A tryptophan on a strand, flanked by a glutamate and an aspartate, marks this site on a DUF2218 domain-containing protein from Actinomycetes. The binder is a nanobody (VHH) of 126 residues, numbered sequentially rather than by an antibody scheme. All structures and effects are computed, with no lab measurement behind them.

Target sequence: MESRSQITTERSARYVKQLCEHLGRRIEAEWDQGGGRLTFAFGTCELQATPGALTLHARAGDEESLARIEDVVGRHLERFGGRDELVVTWQRDGQSAGP

Starting nanobody: QVQLVESGGGPVEAGGSLRLSCAASGRTFSTYSMAWFRQAPGKEREFLSVLMRGGDNPSIADSVKGRFTMSRDPAKITVYLQMNGLKPEDTAVYYCAARKPRRAVYGRSPENYDDWGQGTQVTVSS

Folding the sequences together gives this model.
Amino acid sequence: MESRSQITTERSARYVKQLCEHLGRRIEAEWDQGGGRLTFAFGTCELQATPGALTLHARAGDEESLARIEDVVGRHLERFGGRDELVVTWQRDGQSAGP
Amino acid sequence: QVQLVESGGGPVEAGGSLRLSCAASGRTFSTYSMAWFRQAPGKEREFLSVLMRGGDNPSIADSVKGRFTMSRDPAKITVYLQMNGLKPEDTAVYYCAARKPRRAVYGRSPENYDDWGQGTQVTVSS
């Protein structure tokens, strides 16, 4: 199951670093100027930093795990981007439509 | 540890292309982040690209963006660096490097990589 978010910001690389350093105290986290990757026990979140945008791509084996990643990543980014009034909105992929 | 062997280097004319390969002994690229670096004579080692563990999207240095691409063969334990539009300034020893997953790591610093190949020479003539 997958979920995506795109956030308009001029500080995308800064937020990637901040998120990966913070969560990387507890989980595997790797980053650079172009993006990052967070590895949870229950799924993953990739980050891409481009001019003007931060793109998030969460993956998990089930809906509960996916929702947990969305919540953790989204809450932390919104806290870090408080002065930018960041809002993280997730779009679930149609992959769950079944056969 | 993983043992890495680069190949595919050699002389090439400006404007030409090369594809470098990096093969691992064993089974374990799936558990490593894999990167390419280069070092020109008298210069420090320069980051080129990385595929983070389990990821599909390489991060590529701005200096080579649009000319170099990195890929992984899912059927083999090999990563590639495709180099197009080569310039004399690209002359260097090219290194493959591997890093185990760990908490909070910056992926472009050579000191964060534990396993290195011997390097392969690329020489671009004008």

The tryptophan is the target's W31, between E30 and D32. In the starting model, the nanobody's CDR3 runs alongside this strand, making backbone hydrogen bonds with target A29 and W31. CDR2 lies against the same strand and reaches target G36 and R37, while S33 in CDR1 hydrogen bonds to target E30. Each round makes one mutation in the best design so far and is judged against that design.

## Round 1: G55F

Nanobody G55, in CDR2, only grazes the target's R37 and E46. With phenylalanine here, the design ranks worse. The ring rests on target R37, T44 and E46, but nanobody M52 loses contact with target W31 and G36, and nanobody R53 loses its backbone hydrogen bond to target R37. The new contacts seem to come at the cost of shifting the loop.

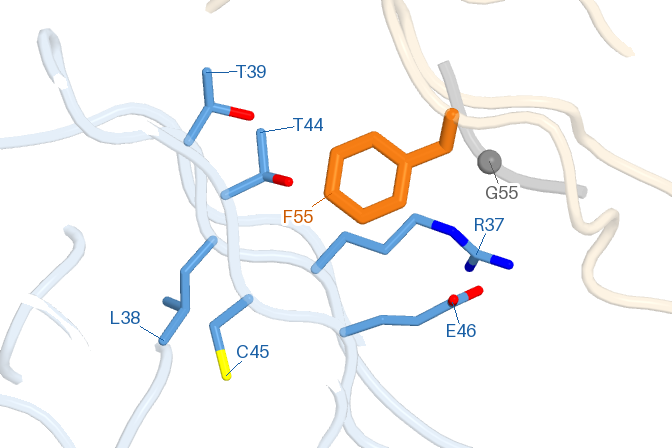
G55F near target R37, T44 and E46, with the old side chain in gray, the new one in orange and target residues in blue. These views use one predicted model apiece and draw its polar contacts as dashes; a bond that most other predictions lack is treated as absent in the text.

## Round 2: M52N

CDR2's M52 lies against target E30, W31 and G36. Swapping it for asparagine makes predicted affinity far lower, and the nanobody can no longer be placed reliably. A short, polar side chain probably cannot cover the surface that methionine does.

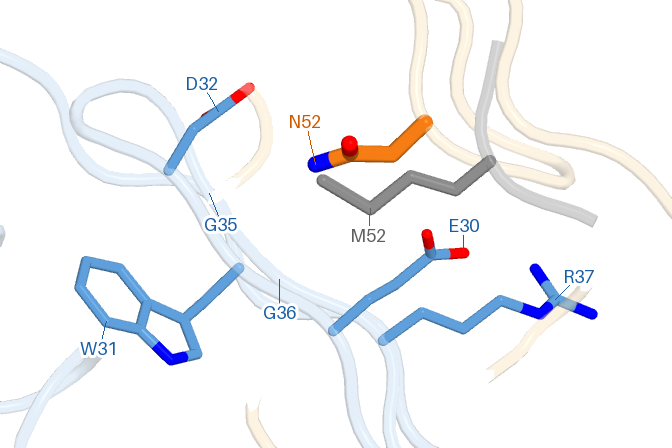
M52N with target E30, W31, G36 and R37.

## Round 3: G107I

In CDR3, G107 makes a backbone hydrogen bond with the target's W31. The isoleucine variant ranks worse and has no dependable modelled pose. A bulky, branched side chain may be hard to fit where the two backbones run so close.

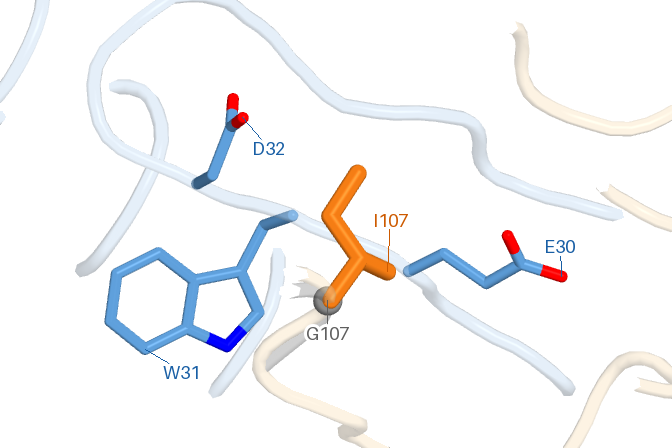
G107I beside target E30, W31 and D32.

## Round 4: Y106R

The ring of CDR3's Y106 sits against target W31, D32 and Q33, and the residue also hydrogen bonds to Q33. With arginine, the modelled interaction gets far weaker. The pose is too uncertain for contacts to be read, but a flexible, charged chain is plausibly a poor substitute for a flat ring.

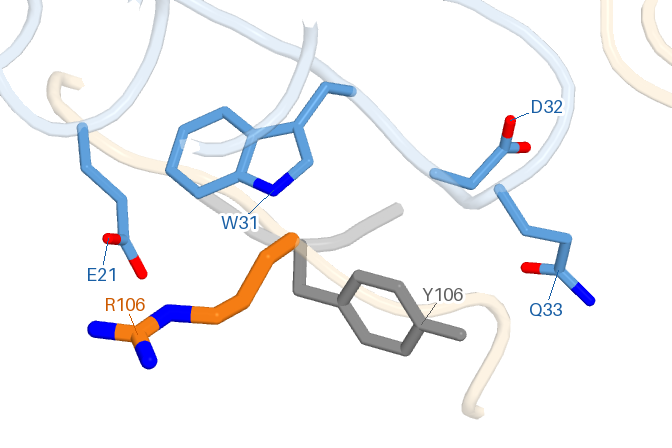
Y106R among target E21, W31, D32 and Q33.

## Round 5: G107A

Nanobody G107, bonded through its backbone to target W31, now becomes alanine. Predicted affinity is higher, and G107A is carried forward. The bond to W31 remains, the methyl group touches target E30, and nanobody A104 gains a backbone hydrogen bond with target G24. There appears to be room for a methyl but not for isoleucine, and alanine may also stiffen the loop.

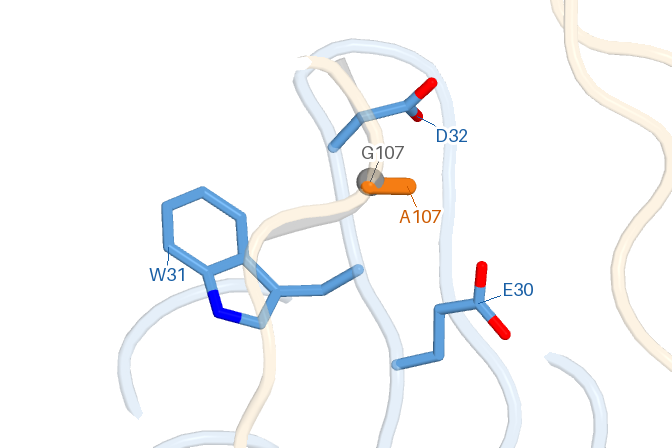
G107A next to target E30, W31 and D32.

## Round 6: M52F

Phenylalanine replaces nanobody M52, which covers target E30, W31 and G36. The ranking is about the same, so methionine stays. The ring keeps those contacts and extends to target G35 and R37. Nanobody R53 gains a backbone hydrogen bond to target E30, but nanobody G54 and A104 lose theirs to target R37 and G24. Together with the asparagine result, this suggests that the position needs nonpolar bulk more than one exact shape.

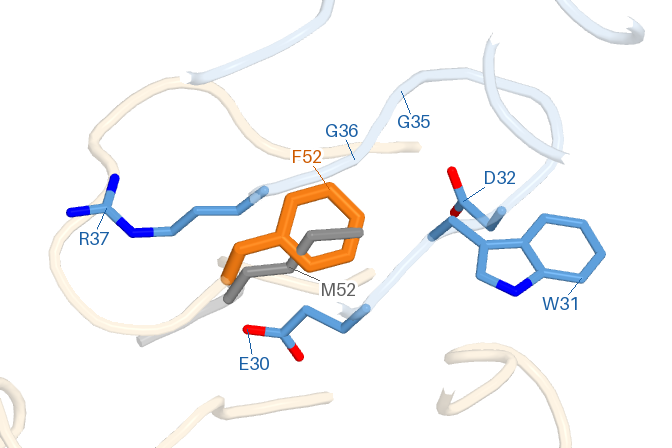
M52F with target E30, W31, G35, G36 and R37.

## Round 7: V50R

V50 in CDR2 makes only faint contact with the target's E30 and D32. Putting arginine here makes the modelled interaction stronger, and V50R joins the best design so far. R50 forms a salt bridge with target D32, which also gains contact with nanobody A107 while losing its hydrogen bond to nanobody S59. The gain likely comes from a long, positive side chain reaching a carboxylate that valine could not pair with.

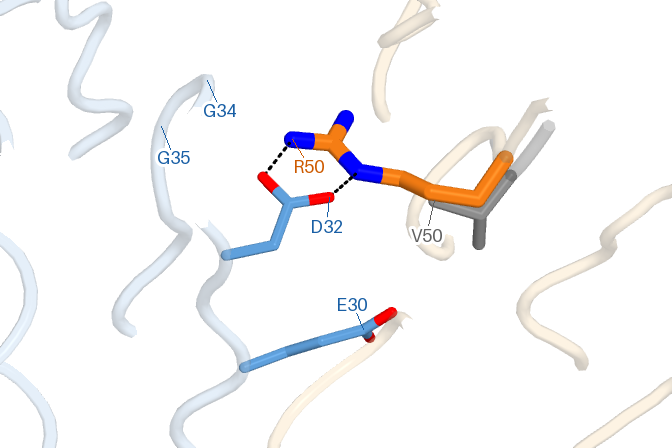
V50R near target E30, D32, G34 and G35.

## Round 8: R50K

Nanobody R50, salt-bridged to target D32, is changed to lysine. The design ranks far worse, and arginine is kept. K50 still forms the salt bridge, and nanobody S59 bonds to D32 again. However, nanobody M52, A104 and A107 lose their contacts with target W31, G24 and D32, respectively. Charge alone is apparently not enough; arginine's reach and flat guanidinium group may hold the interface in a better geometry.

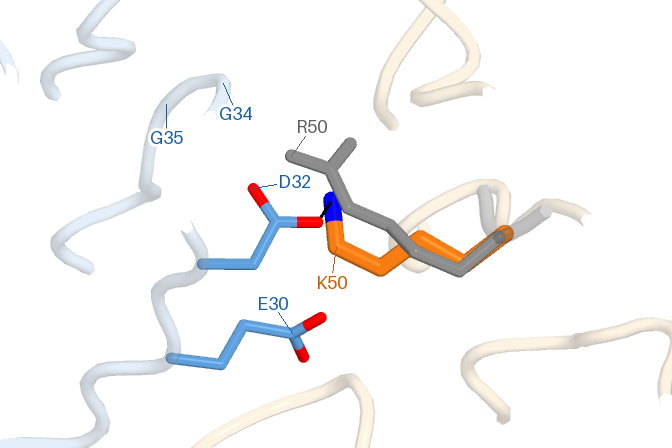
R50K near target E30, D32, G34 and G35.

## Round 9: N57T

CDR2's N57 just brushes target E46 and Q48. Threonine leaves predicted affinity essentially unchanged and is not adopted. T57 has no consistent contact with the target, which suggests that the asparagine contributes little.

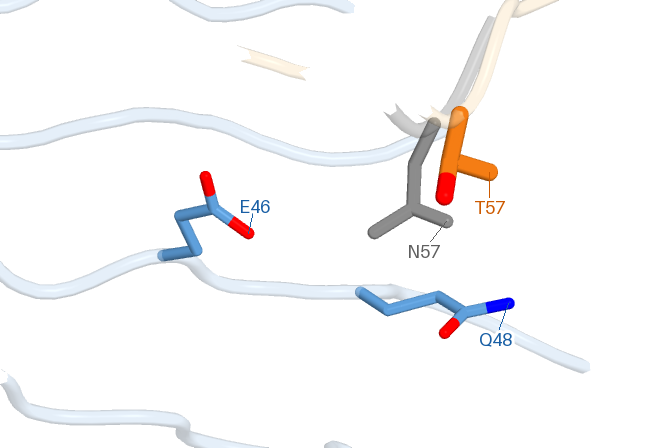
N57T with target E46 and Q48.

## Round 10: R50H

Histidine takes the place of nanobody R50, the salt-bridge partner of target D32. Predicted affinity is lower. H50 touches D32 and hydrogen bonds to it, as does nanobody S59, but this position's salt bridge is gone. Histidine is shorter and mostly neutral, yet it costs less than lysine, so the shape of the side chain probably matters alongside charge.

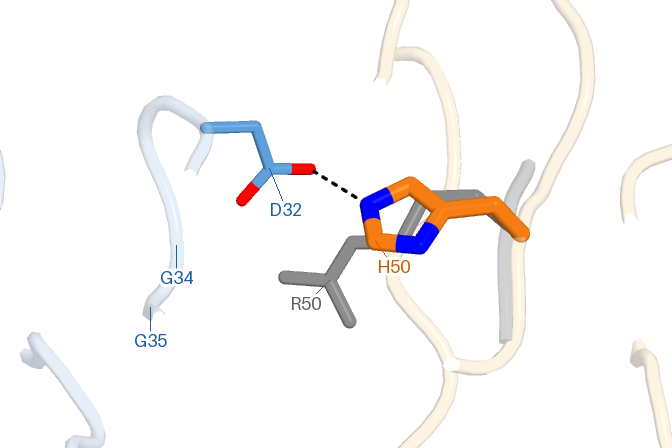
R50H beside target D32, G34 and G35.

## Round 11: R108H

CDR3's R108 lies along target D32 and Q33, with a salt bridge to the first and a hydrogen bond to the second. With histidine, the modelled interaction becomes far weaker. H108 touches D32 and hydrogen bonds to it, but the salt bridge and the Q33 contacts disappear, as does the bond from nanobody A104 to target G24. Arginine seems to supply both the charge and the length to engage D32 and Q33 together.

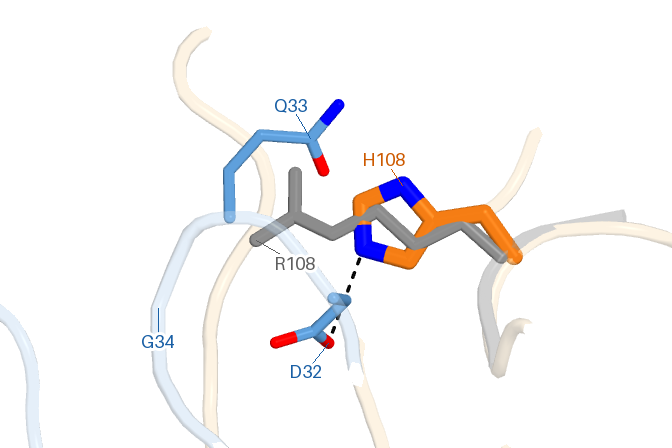
R108H with target D32, Q33 and G34.

## Round 12: S59Y

In the best design so far, CDR2's S59 only skims target D32 and G34. The tyrosine variant ranks far worse. Its ring presses against target D32, Q33 and G34, and nanobody R108 loses its salt bridge with D32. The large side chain likely crowds out a more valuable interaction.

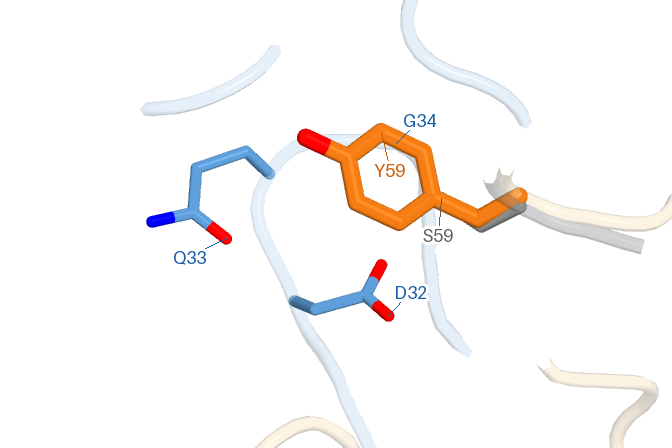
S59Y alongside target D32, Q33 and G34.

## Round 13: Y106M

Nanobody Y106, which covers target W31, D32 and Q33 and hydrogen bonds to Q33, becomes methionine. Predicted affinity is far lower. M106 still touches W31 and D32 but no longer reaches Q33. Being nonpolar is evidently insufficient here, and the breadth of the ring may be what counts.

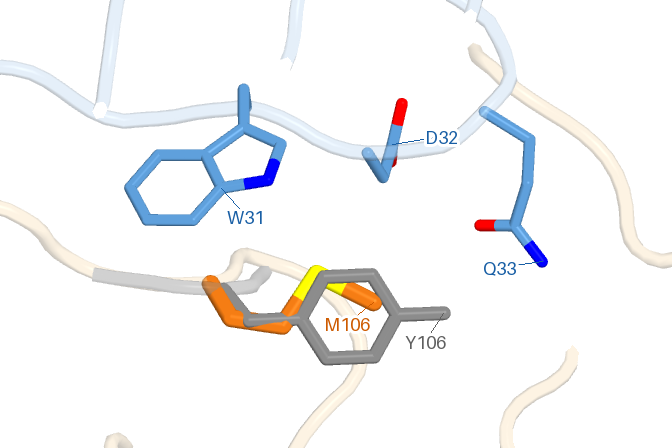
Y106M with target W31, D32 and Q33.

## Round 14: Y106R

Arginine again replaces nanobody Y106 and its contacts with target W31, D32 and Q33, this time in a design carrying G107A and V50R. It ranks worse. R106 touches W31 and forms a salt bridge with target E21, but sits near the like charge of target K17. It leaves D32 and Q33, and nanobody R108 loses its hydrogen bond to Q33. The new salt bridge apparently cannot make up for the missing ring.

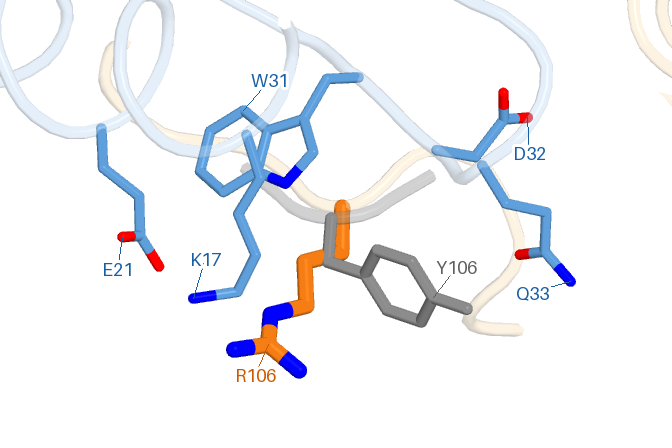
R106 of the Y106R variant, shown with target K17, E21, W31, D32 and Q33.

## Round 15: G55Y

Nanobody G55, in slight contact with target R37 and E46, is changed to tyrosine. The modelled interaction is about as strong as before, and glycine stays. Y55 leans on E46 without the losses seen with phenylalanine, though that mutation was made in the starting design. Neither ring helps, so extra contact at this edge seems to be worth little.

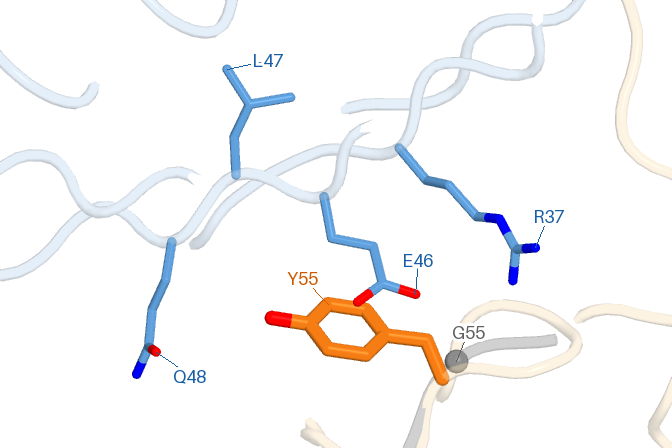
G55Y near target R37, E46 and Q48.

## Round 16: R99Y

CDR3's R99 rests against target E30 and forms a salt bridge with it. With tyrosine, predicted affinity is higher, and R99Y is carried forward. Y99 lies against E30 and hydrogen bonds to it. Nanobody S59 regains its bond to target D32 and nanobody R103 settles against target G24 and R25, while nanobody A104 loses its bond to G24 and A107 its contact with D32. A rigid ring with a hydroxyl may suit this spot better than a flexible cation, though the contacts do not settle why.

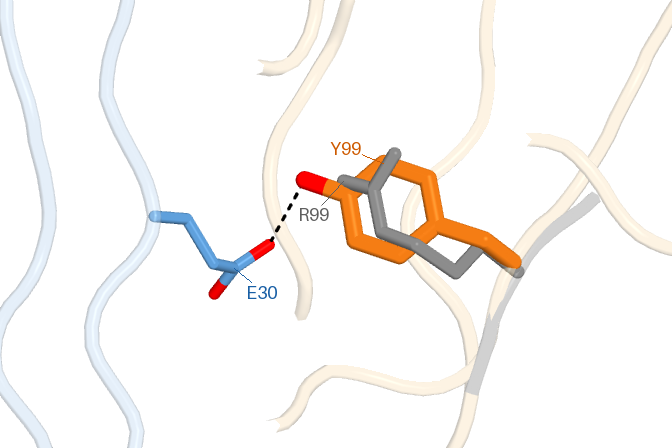
R99Y with target E30.

## Round 17: N57I

Nanobody N57, which now lies against target Q48, is replaced by isoleucine. The design ranks about the same, so asparagine remains. I57 makes only glancing contact with Q48. As with threonine, the result suggests that little depends on this side chain.

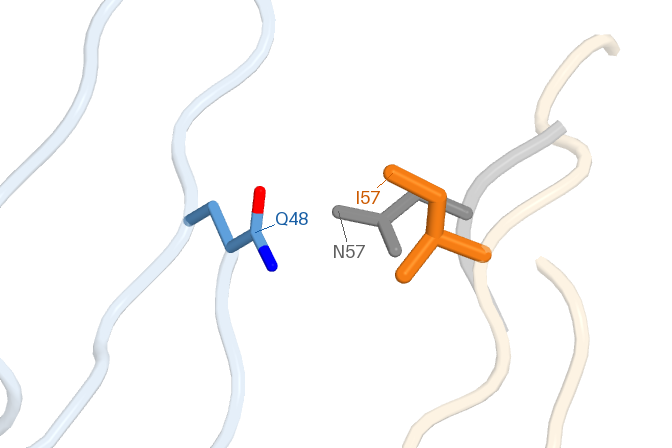
N57I beside target Q48.

## Round 18: Y106F

Phenylalanine removes just the hydroxyl from nanobody Y106, which touches target W31, D32 and Q33 and hydrogen bonds to Q33. Predicted affinity holds steady, and tyrosine is retained. F106 covers the same residues without the hydrogen bond. Given the losses with methionine and arginine, the aromatic ring looks like the essential part.

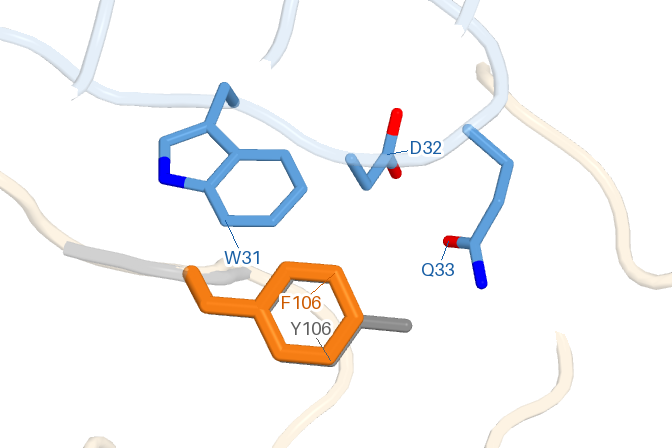
Y106F with target W31, D32 and Q33.

## Round 19: P101R

CDR3's P101 sits against target E30 in the best design so far. Arginine here makes the modelled interaction far weaker. R101 merely grazes target E28 and forms no salt bridge, while nanobody R103 loses its contact with target G24 and its hydrogen bond to the backbone of target R26. Proline probably holds the loop in a shape that positions its neighbors.

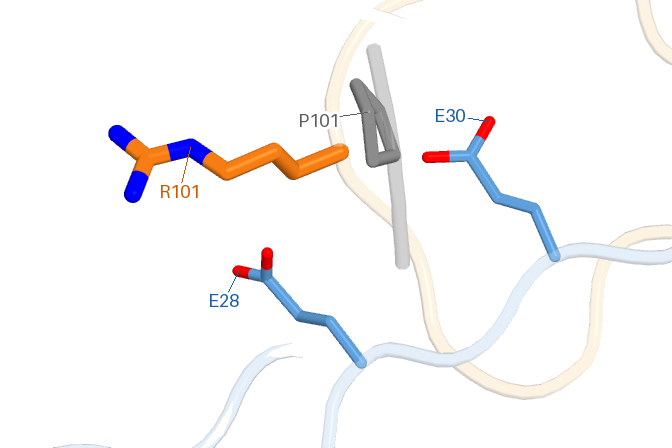
P101R near target E28 and E30.

## The resulting design

The best design overall carries V50R, R99Y and G107A. It ranks far better than the start, and its interface is predicted with confidence.

Final nanobody: QVQLVESGGGPVEAGGSLRLSCAASGRTFSTYSMAWFRQAPGKEREFLSRLMRGGDNPSIADSVKGRFTMSRDPAKITVYLQMNGLKPEDTAVYYCAAYKPRRAVYARSPENYDDWGQGTQVTVSS

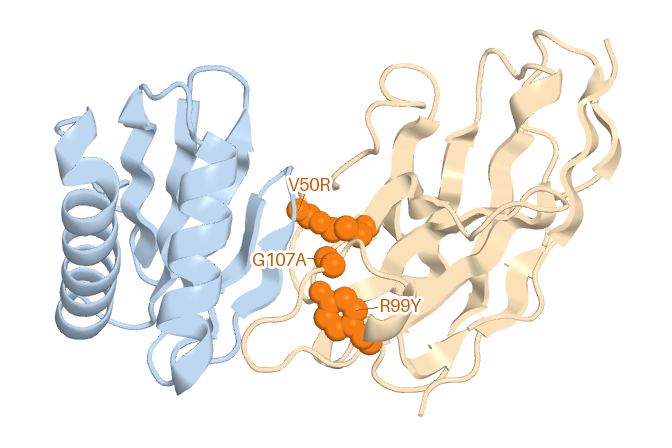
The whole final complex, with the target in pale blue, the nanobody in pale orange and the side chains that differ from the start as orange spheres.

## What this target wants from a binder

The predictions favor a CDR3 that pairs its backbone with target A29 and W31, here through nanobody R102, A104, V105 and A107. Within that loop, they favor proline at 101, an aromatic ring at 106 to cover target W31 through Q33, and a small side chain at 107, where alanine outranks glycine and isoleucine ranks below it. In CDR2, position 52 does best with a large nonpolar residue, either methionine or phenylalanine.

The two acids flanking W31 favor different partners. Target D32 is best served by arginines at nanobody positions 50 and 108, with a small serine nearby at 59. Target E30 pairs better with tyrosine than arginine at 99, and also hydrogen bonds to nanobody S33. Nanobody R53, salt-bridged to target E28, and R103, against target G24 through R26, complete the modelled interface, although neither is tested by mutation.

The predictions argue against a short polar residue at 52, a bulky ring at 59, a flexible chain at 106, lysine or histidine at 50, and histidine at 108. The mutations tried at edge positions 55 and 57 bring no gain. Adding positive charge just because the site is acidic is unreliable, and new contacts tend to rank poorly when they displace those along the target's central strand.